# Designing a minibinder against a RimJ/RimL acetyltransferase

A surface of strands and loops, rich in acidic side chains and short of greasy ones, poses a chemical problem. Its polar groups are already well served by water, so a binder must compensate for the water it displaces. Such was the site on this target, a RimJ/RimL family protein N-acetyltransferase from Sphingobacteriaceae. All structures and binding effects described here were computed, and none was measured in a laboratory.

Target sequence: MNRELQNIVRYGITLRLVEADDAAFILRLRNDETLGRHLSKTSASLEDQINWIQKYKERESRGEEYYFVAVGPENERWGTTRLSELNGSCFELGSWLFAKEAPNGAAIKADIIAKEVGFELLNFKCCTFNVRKENKKVLRYHLHYSPEKIAEDELNVFFQLSEANFLKARERFIKML

Starting binder, 72 residues: LTPHERAKRALDFMISLFRRIPPAFFTIENLRRQIRYAKEFMAEARDPETYQQLKAMLENLERTLAEKEAAQ

The binder met the site with two helices and their connecting loop. Its first helix faced the target's E85, C90 and T128, while the loop and second helix followed the target from E148 to D153. Each trial made replacements in the binder and was compared with the baseline, the best design up to that point.

## The connecting loop and its neighbouring helices

Trial 1 replaced F to Q at position 25 and F to V at position 26, both in the loop, and R to Y at position 33 in the second helix. Relative to the baseline, the variant was predicted to bind far worse. F25 had lain against the target's D153, hydrogen bonding backbone to backbone with E152. F26 had grazed the target's I150 and A151, and R33 had formed a salt bridge with E148. The variant could not be placed reliably, and no single replacement could be blamed.

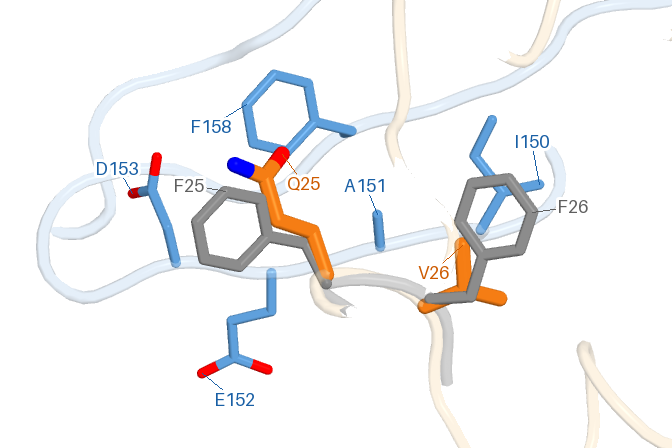
Overlay of F to Q at position 25 and F to V at position 26 near target I150 to D153, with old side chains gray, new ones orange and target residues blue. Only one of the repeated predictions is pictured each time, with dashes for its possible hydrogen bonds; the discussion ignores those that don't recur across predictions.

Trial 2, R to D at position 20 in the first helix, appeared strongly unfavorable to predicted binding. The arginine had rested on the target's E85 and hydrogen bonded to T128, whereas the variant found no dependable position. A short, negative side chain probably lacked the reach and was repelled by nearby glutamates.

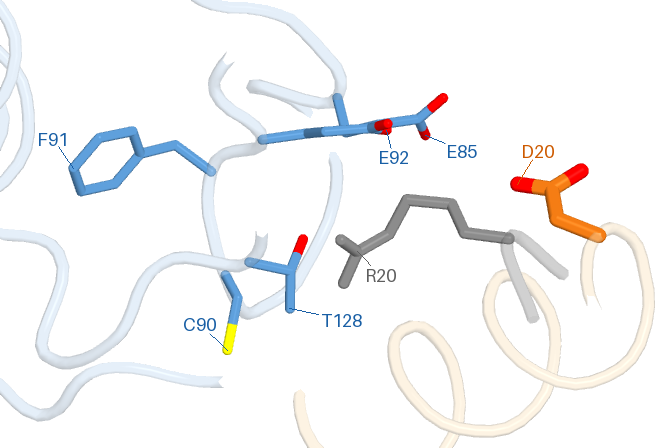
R to D at position 20, beside target E85, E92 and T128.

Trial 3 combined R to Y at position 20, F to N at position 25 and, also in the loop, T to W at position 27. Carrying these, the binder was expected to attach much less firmly. T27 had leaned on the target's K149 and paired its backbone with that of I150. With this position and two other contact points altered together, the docking became uncertain.

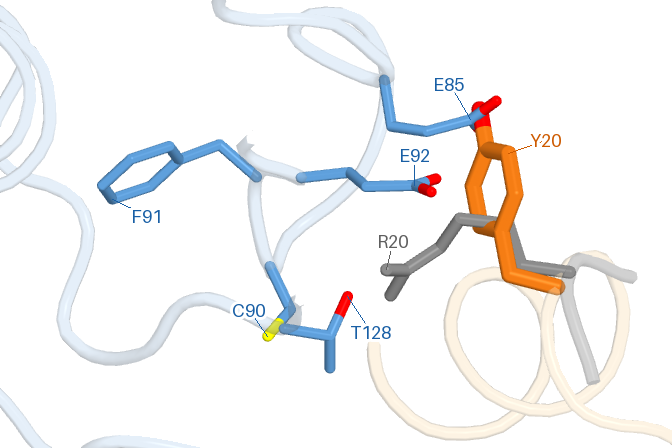
Overlay of R to Y at position 20, near target E85, E92 and T128.

## The first helix and the target's loop

In trial 4, S to L at position 16 in the first helix gave far worse predicted binding than the baseline. The serine had made no lasting target contact, so lost contacts did not explain why the variant had no convincing placement. Leucine may have been too bulky for the space.

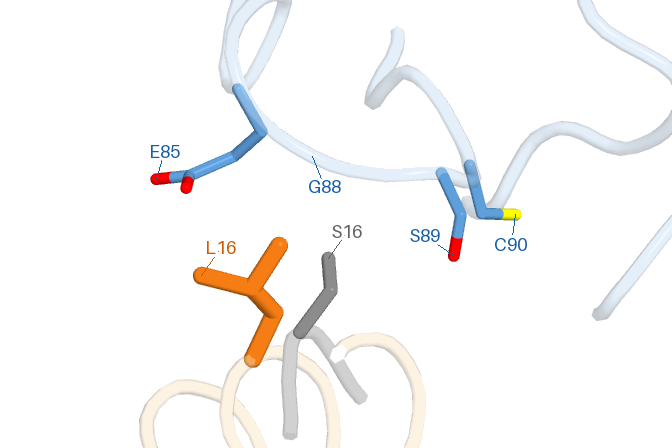
S to L at position 16, near target E85, G88, S89 and C90.

Trial 5, D to N at position 12 in the first helix, seemed highly favorable to computed binding and became the baseline. The aspartate had only brushed the target's S89. Asparagine settled against N87 and hydrogen bonded to its backbone, while the binder's R9 gained backbone hydrogen bonds at the target's G88 and S89. R20 gave up its contacts with E85 and T128. Exchanging a negative charge for an amide that can donate hydrogen bonds plausibly suited this target loop.

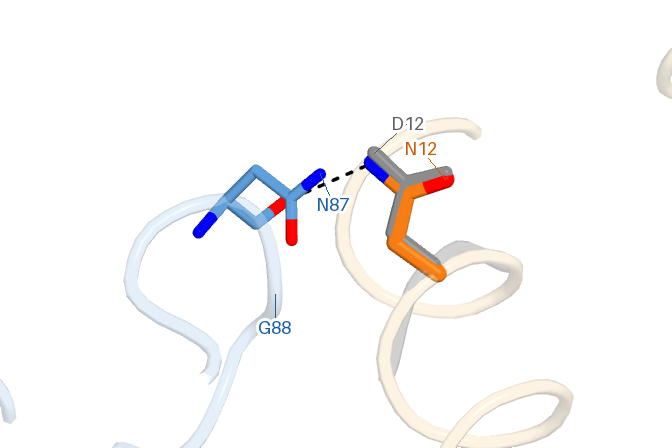
Overlay of D to N at position 12, beside target N87 and G88.

## The two helices along the site

Trial 6 introduced F to H at position 13 in the first helix, with N to G at position 30 and Q to Y at position 34 in the second. The binder was predicted to attach more firmly, and all three were kept. F13 had contacted the target's C90 and T128, whereas histidine lay along G88, S89 and C90. Glycine surrendered a hydrogen bond to the I150 backbone, but tyrosine reached Q160, packing and hydrogen bonding where glutamine had made no steady contact. The binder's F26 also closed onto I150 and A151, while R19 lost its salt bridge to E85. The credit could not be divided.

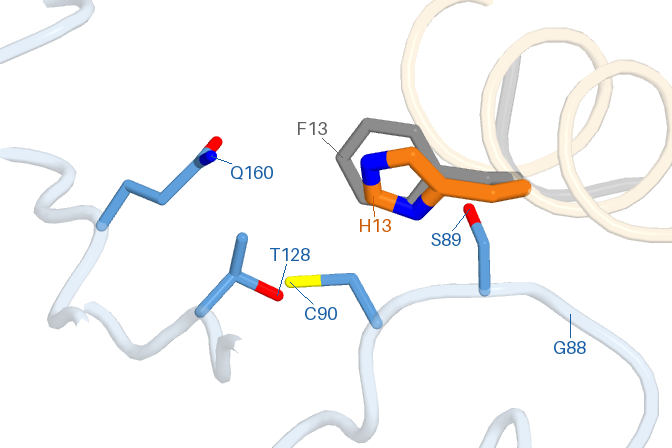
F to H at position 13, near target G88, S89 and C90.

Trial 7 made A to F at position 10 and N to M at position 12 in the first helix, and Y to K at position 37 in the second. Against the baseline, modelled binding was far worse. Phenylalanine, like alanine, scarcely reached the target's S89, and lysine lost the tyrosine's hydrogen bond to it. Methionine touched N87 but could not donate the asparagine's hydrogen bond, a likely contributor to the decline.

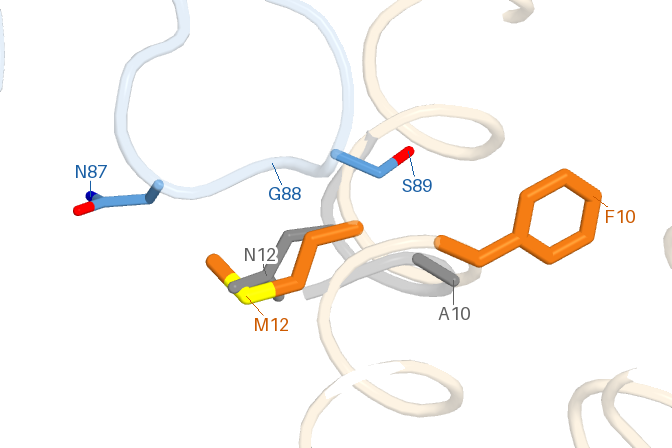
N to M at position 12 and A to F at position 10, near target N87, G88 and S89.

Trial 8 joined A to N at position 10, R to N at position 20 and T to I at position 27, a set that appeared very unfavorable to predicted binding. N10 gained a hydrogen bond to the target's S89, although Y37 lost its own. R20 had by now formed a salt bridge with the target's E92, which neutral asparagine could not replace. Isoleucine kept the packing and backbone pairing but lacked threonine's hydroxyl bond to the I150 backbone.

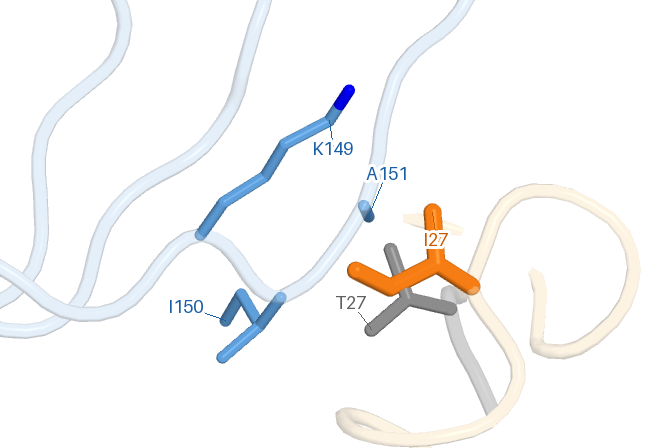
T to I at position 27, against target K149, I150 and A151.

Carrying G to Q at position 30, in trial 9, the binder was expected to attach far less firmly. Glycine had sat just within reach of the target's E148 and I150, and the variant had no trustworthy docking. Since asparagine had been accommodated earlier, the longer glutamine may have been too large for this close approach.

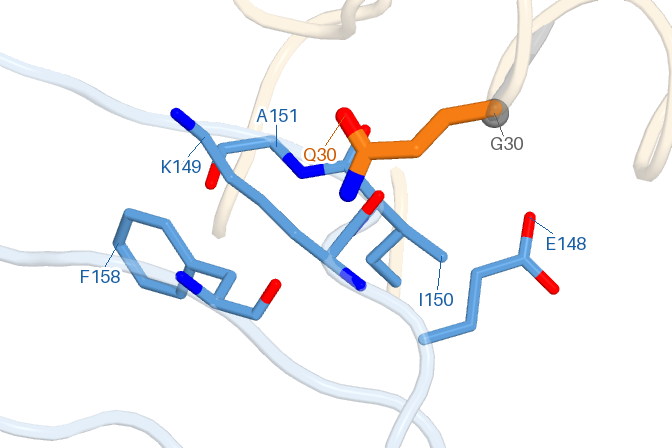
Overlay of G to Q at position 30, near target E148, I150 and F158.

## The loop, the strand and the flanking contacts

Trial 10 made I to V at position 21 and F to L at position 26 in the loop, with E to R at position 29 in the second helix. Relative to the baseline, predicted binding was much worse. Valine still rested on the target's F158, and arginine turned a glancing contact with E148 into a salt bridge. Leucine, however, hardly reached I150 and A151, suggesting that the new charge pair could not offset weaker packing.

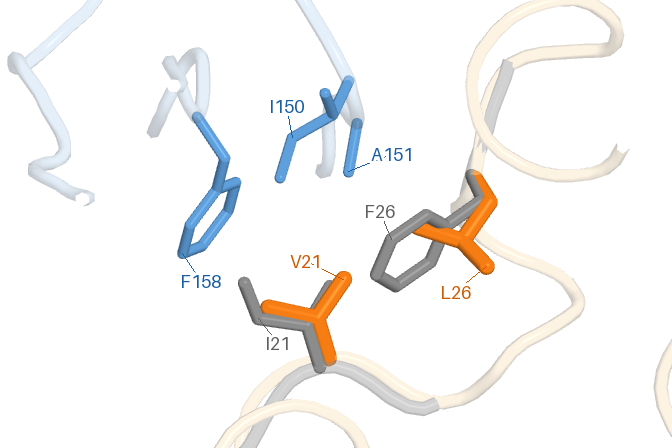
I to V at position 21 and F to L at position 26, near target I150, A151 and F158.

In trial 11, F to H at position 26, T to V at position 27 and R to L at position 33 together seemed strongly unfavorable to computed binding. The original residues had covered the target's E148 to A151, and the variant could not be positioned with confidence. Polar histidine may have suited the nonpolar I150 and A151 poorly, but its effect was not isolated.

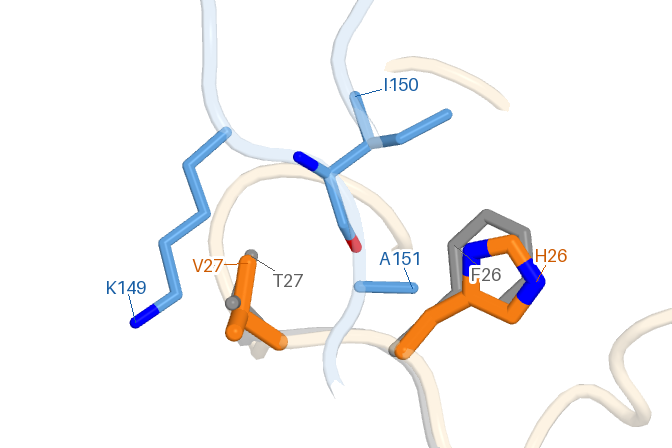
Overlay of T to V at position 27 and F to H at position 26, beside target K149, I150 and A151.

With A to S at position 10, in trial 12, the binder was predicted to attach less firmly. Both residues merely skimmed the target's S89. The binder's Y37 switched its hydrogen bond from S89 to Q160, R33 also bonded to Q160, and Y34 stopped packing there. These shifts offered no clear explanation.

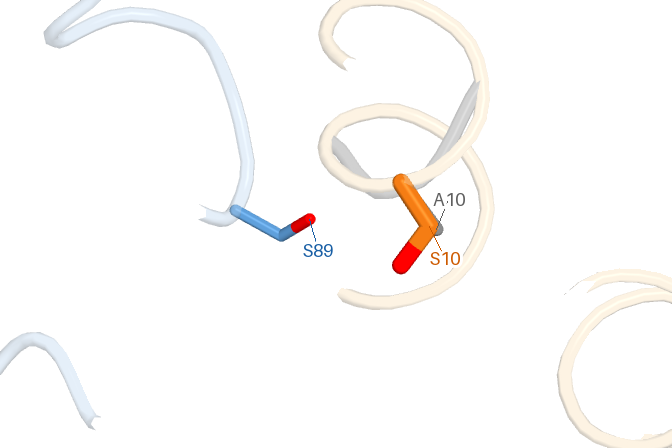
A to S at position 10, near target S89.

Trial 13, F to Y at position 26, was modelled as binding far worse than the baseline. Phenylalanine had lain on the target's I150 and A151, and one added hydroxyl left the docking unresolved. The position probably required both a close fit and a nonpolar side chain.

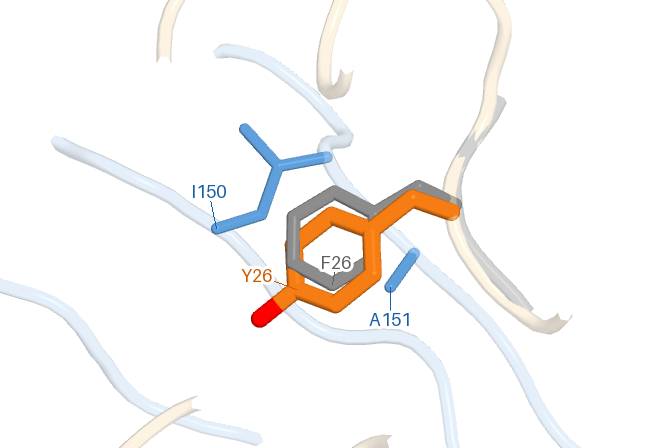
F to Y at position 26, beside target I150 and A151.

Trial 14 combined F to K at position 25, Y to S at position 34 and Y to H at position 37, which appeared highly unfavorable to predicted binding. Lysine preserved the contacts with the target's E152 and D153. Serine lost the hold on Q160, presumably being too short, and histidine only grazed Q160 while losing the bond to S89.

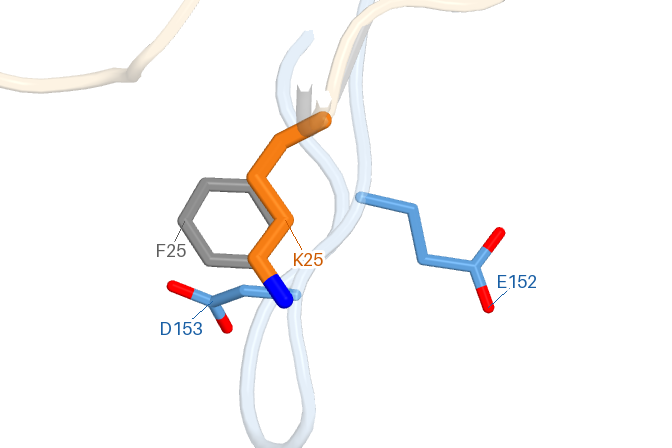
F to K at position 25, beside target E152 and D153.

Carrying H to F at position 13, F to M at position 26 and T to D at position 27, the binder of trial 15 was expected to attach far less firmly. No reliable arrangement replaced the old contacts with the target's G88 to C90 and K149 to A151. The result fitted a need for F26, though any of the three could have contributed.

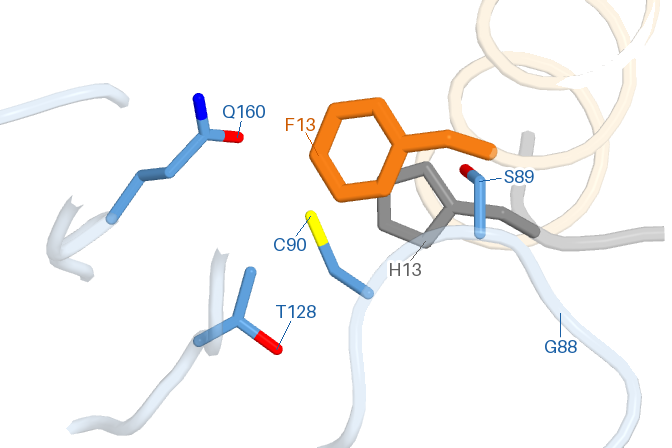
H to F at position 13, near target G88, S89 and C90.

## The second helix and the loop

Trial 16 made P to L at position 23 in the loop, R to L at position 33 and Y to E at position 37. Relative to the baseline, the variant was predicted to bind better, and it took over that role. Position 23 stayed clear of the target, and glutamate lost the tyrosine's bond to S89. L33 traded the E148 salt bridge for packing on Q160, while T27 gained a hydrogen bond to the K149 backbone. Neither lost interaction was evidently essential, but the source of the gain was not isolated.

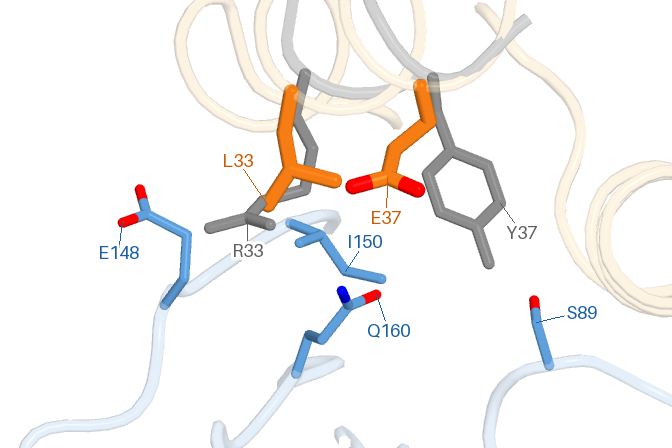
R to L at position 33 and Y to E at position 37, near target S89, E148 and Q160.

In trial 17, I to V at position 21, F to M at position 25 and T to V at position 27 seemed roughly inconsequential for predicted binding, and were not kept. Packing on the target's F158, D153, K149 and I150 survived, as did both backbone pairings. Valine lost threonine's side-chain hydrogen bonds, suggesting that these were dispensable in this combination.

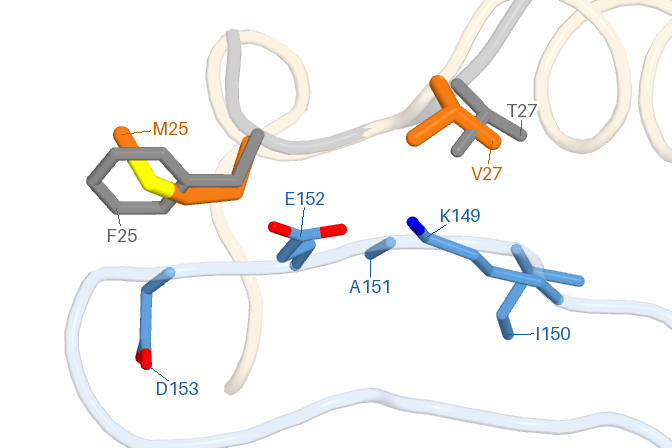
T to V at position 27 and F to M at position 25, along target K149 to D153.

With F to I at position 25, in trial 18, the binder was expected to attach about as firmly, and the baseline stood. Isoleucine retained the backbone bond to the target's E152 and packed on E152 and D153. A backbone bond needs no particular side chain, which may explain the tolerance.

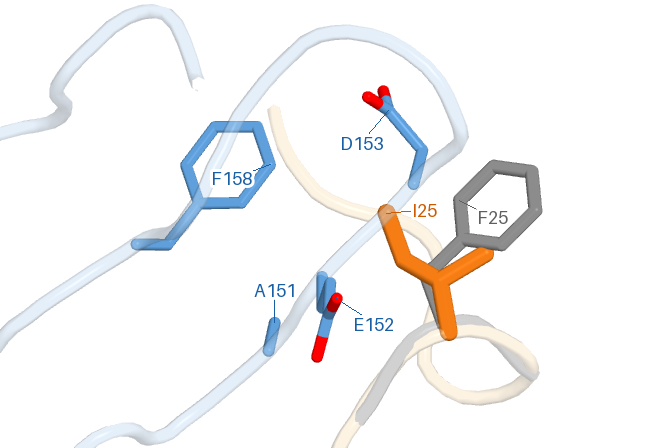
F to I at position 25, beside target E152 and D153.

## The whole interface

The best design came from trial 16 and included the replacements of trials 5 and 6. It had a confidently modelled interface and was predicted to bind far better than the starting binder.

Final binder: LTPHERAKRALNHMISLFRRIPLAFFTIEGLRLYIREAKEFMAEARDPETYQQLKAMLENLERTLAEKEAAQ

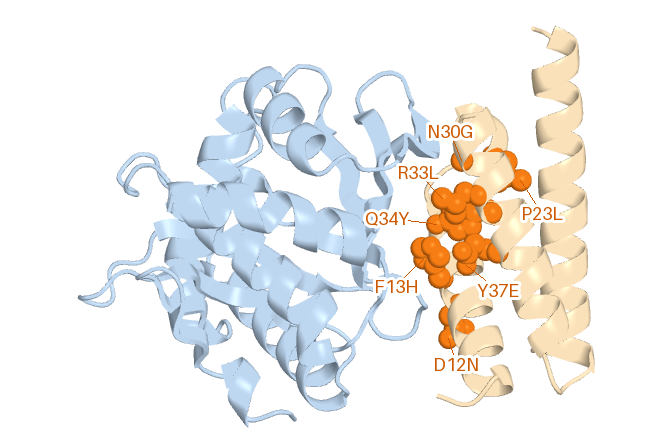
The final complex, with the target pale blue, the binder pale orange and side chains differing from the start as orange spheres.

The predictions favored a binder that hydrogen bonded to the target's backbone in two places. At the target's L86 to C90 loop, R9 and a neutral amide at position 12 supplied the bonds, with H13 packed alongside. At K149 to E152, the backbones of binder positions 25 and 27 did so, tolerating F, I or M at 25 and T or V at 27.

Among side chains, the predictions favored phenylalanine at 26 over the target's I150 and A151, arginine at 20 facing E92, and I or V at 21 against F158. L33 and Y34 met Q160, though neither was tested alone. Small residues were preferred at 10, 16 and 30, namely alanine, serine and glycine. The things to avoid were negative charge at 12 or 20, bulk at 16 or 30, and departures from phenylalanine at 26, even by a single hydroxyl.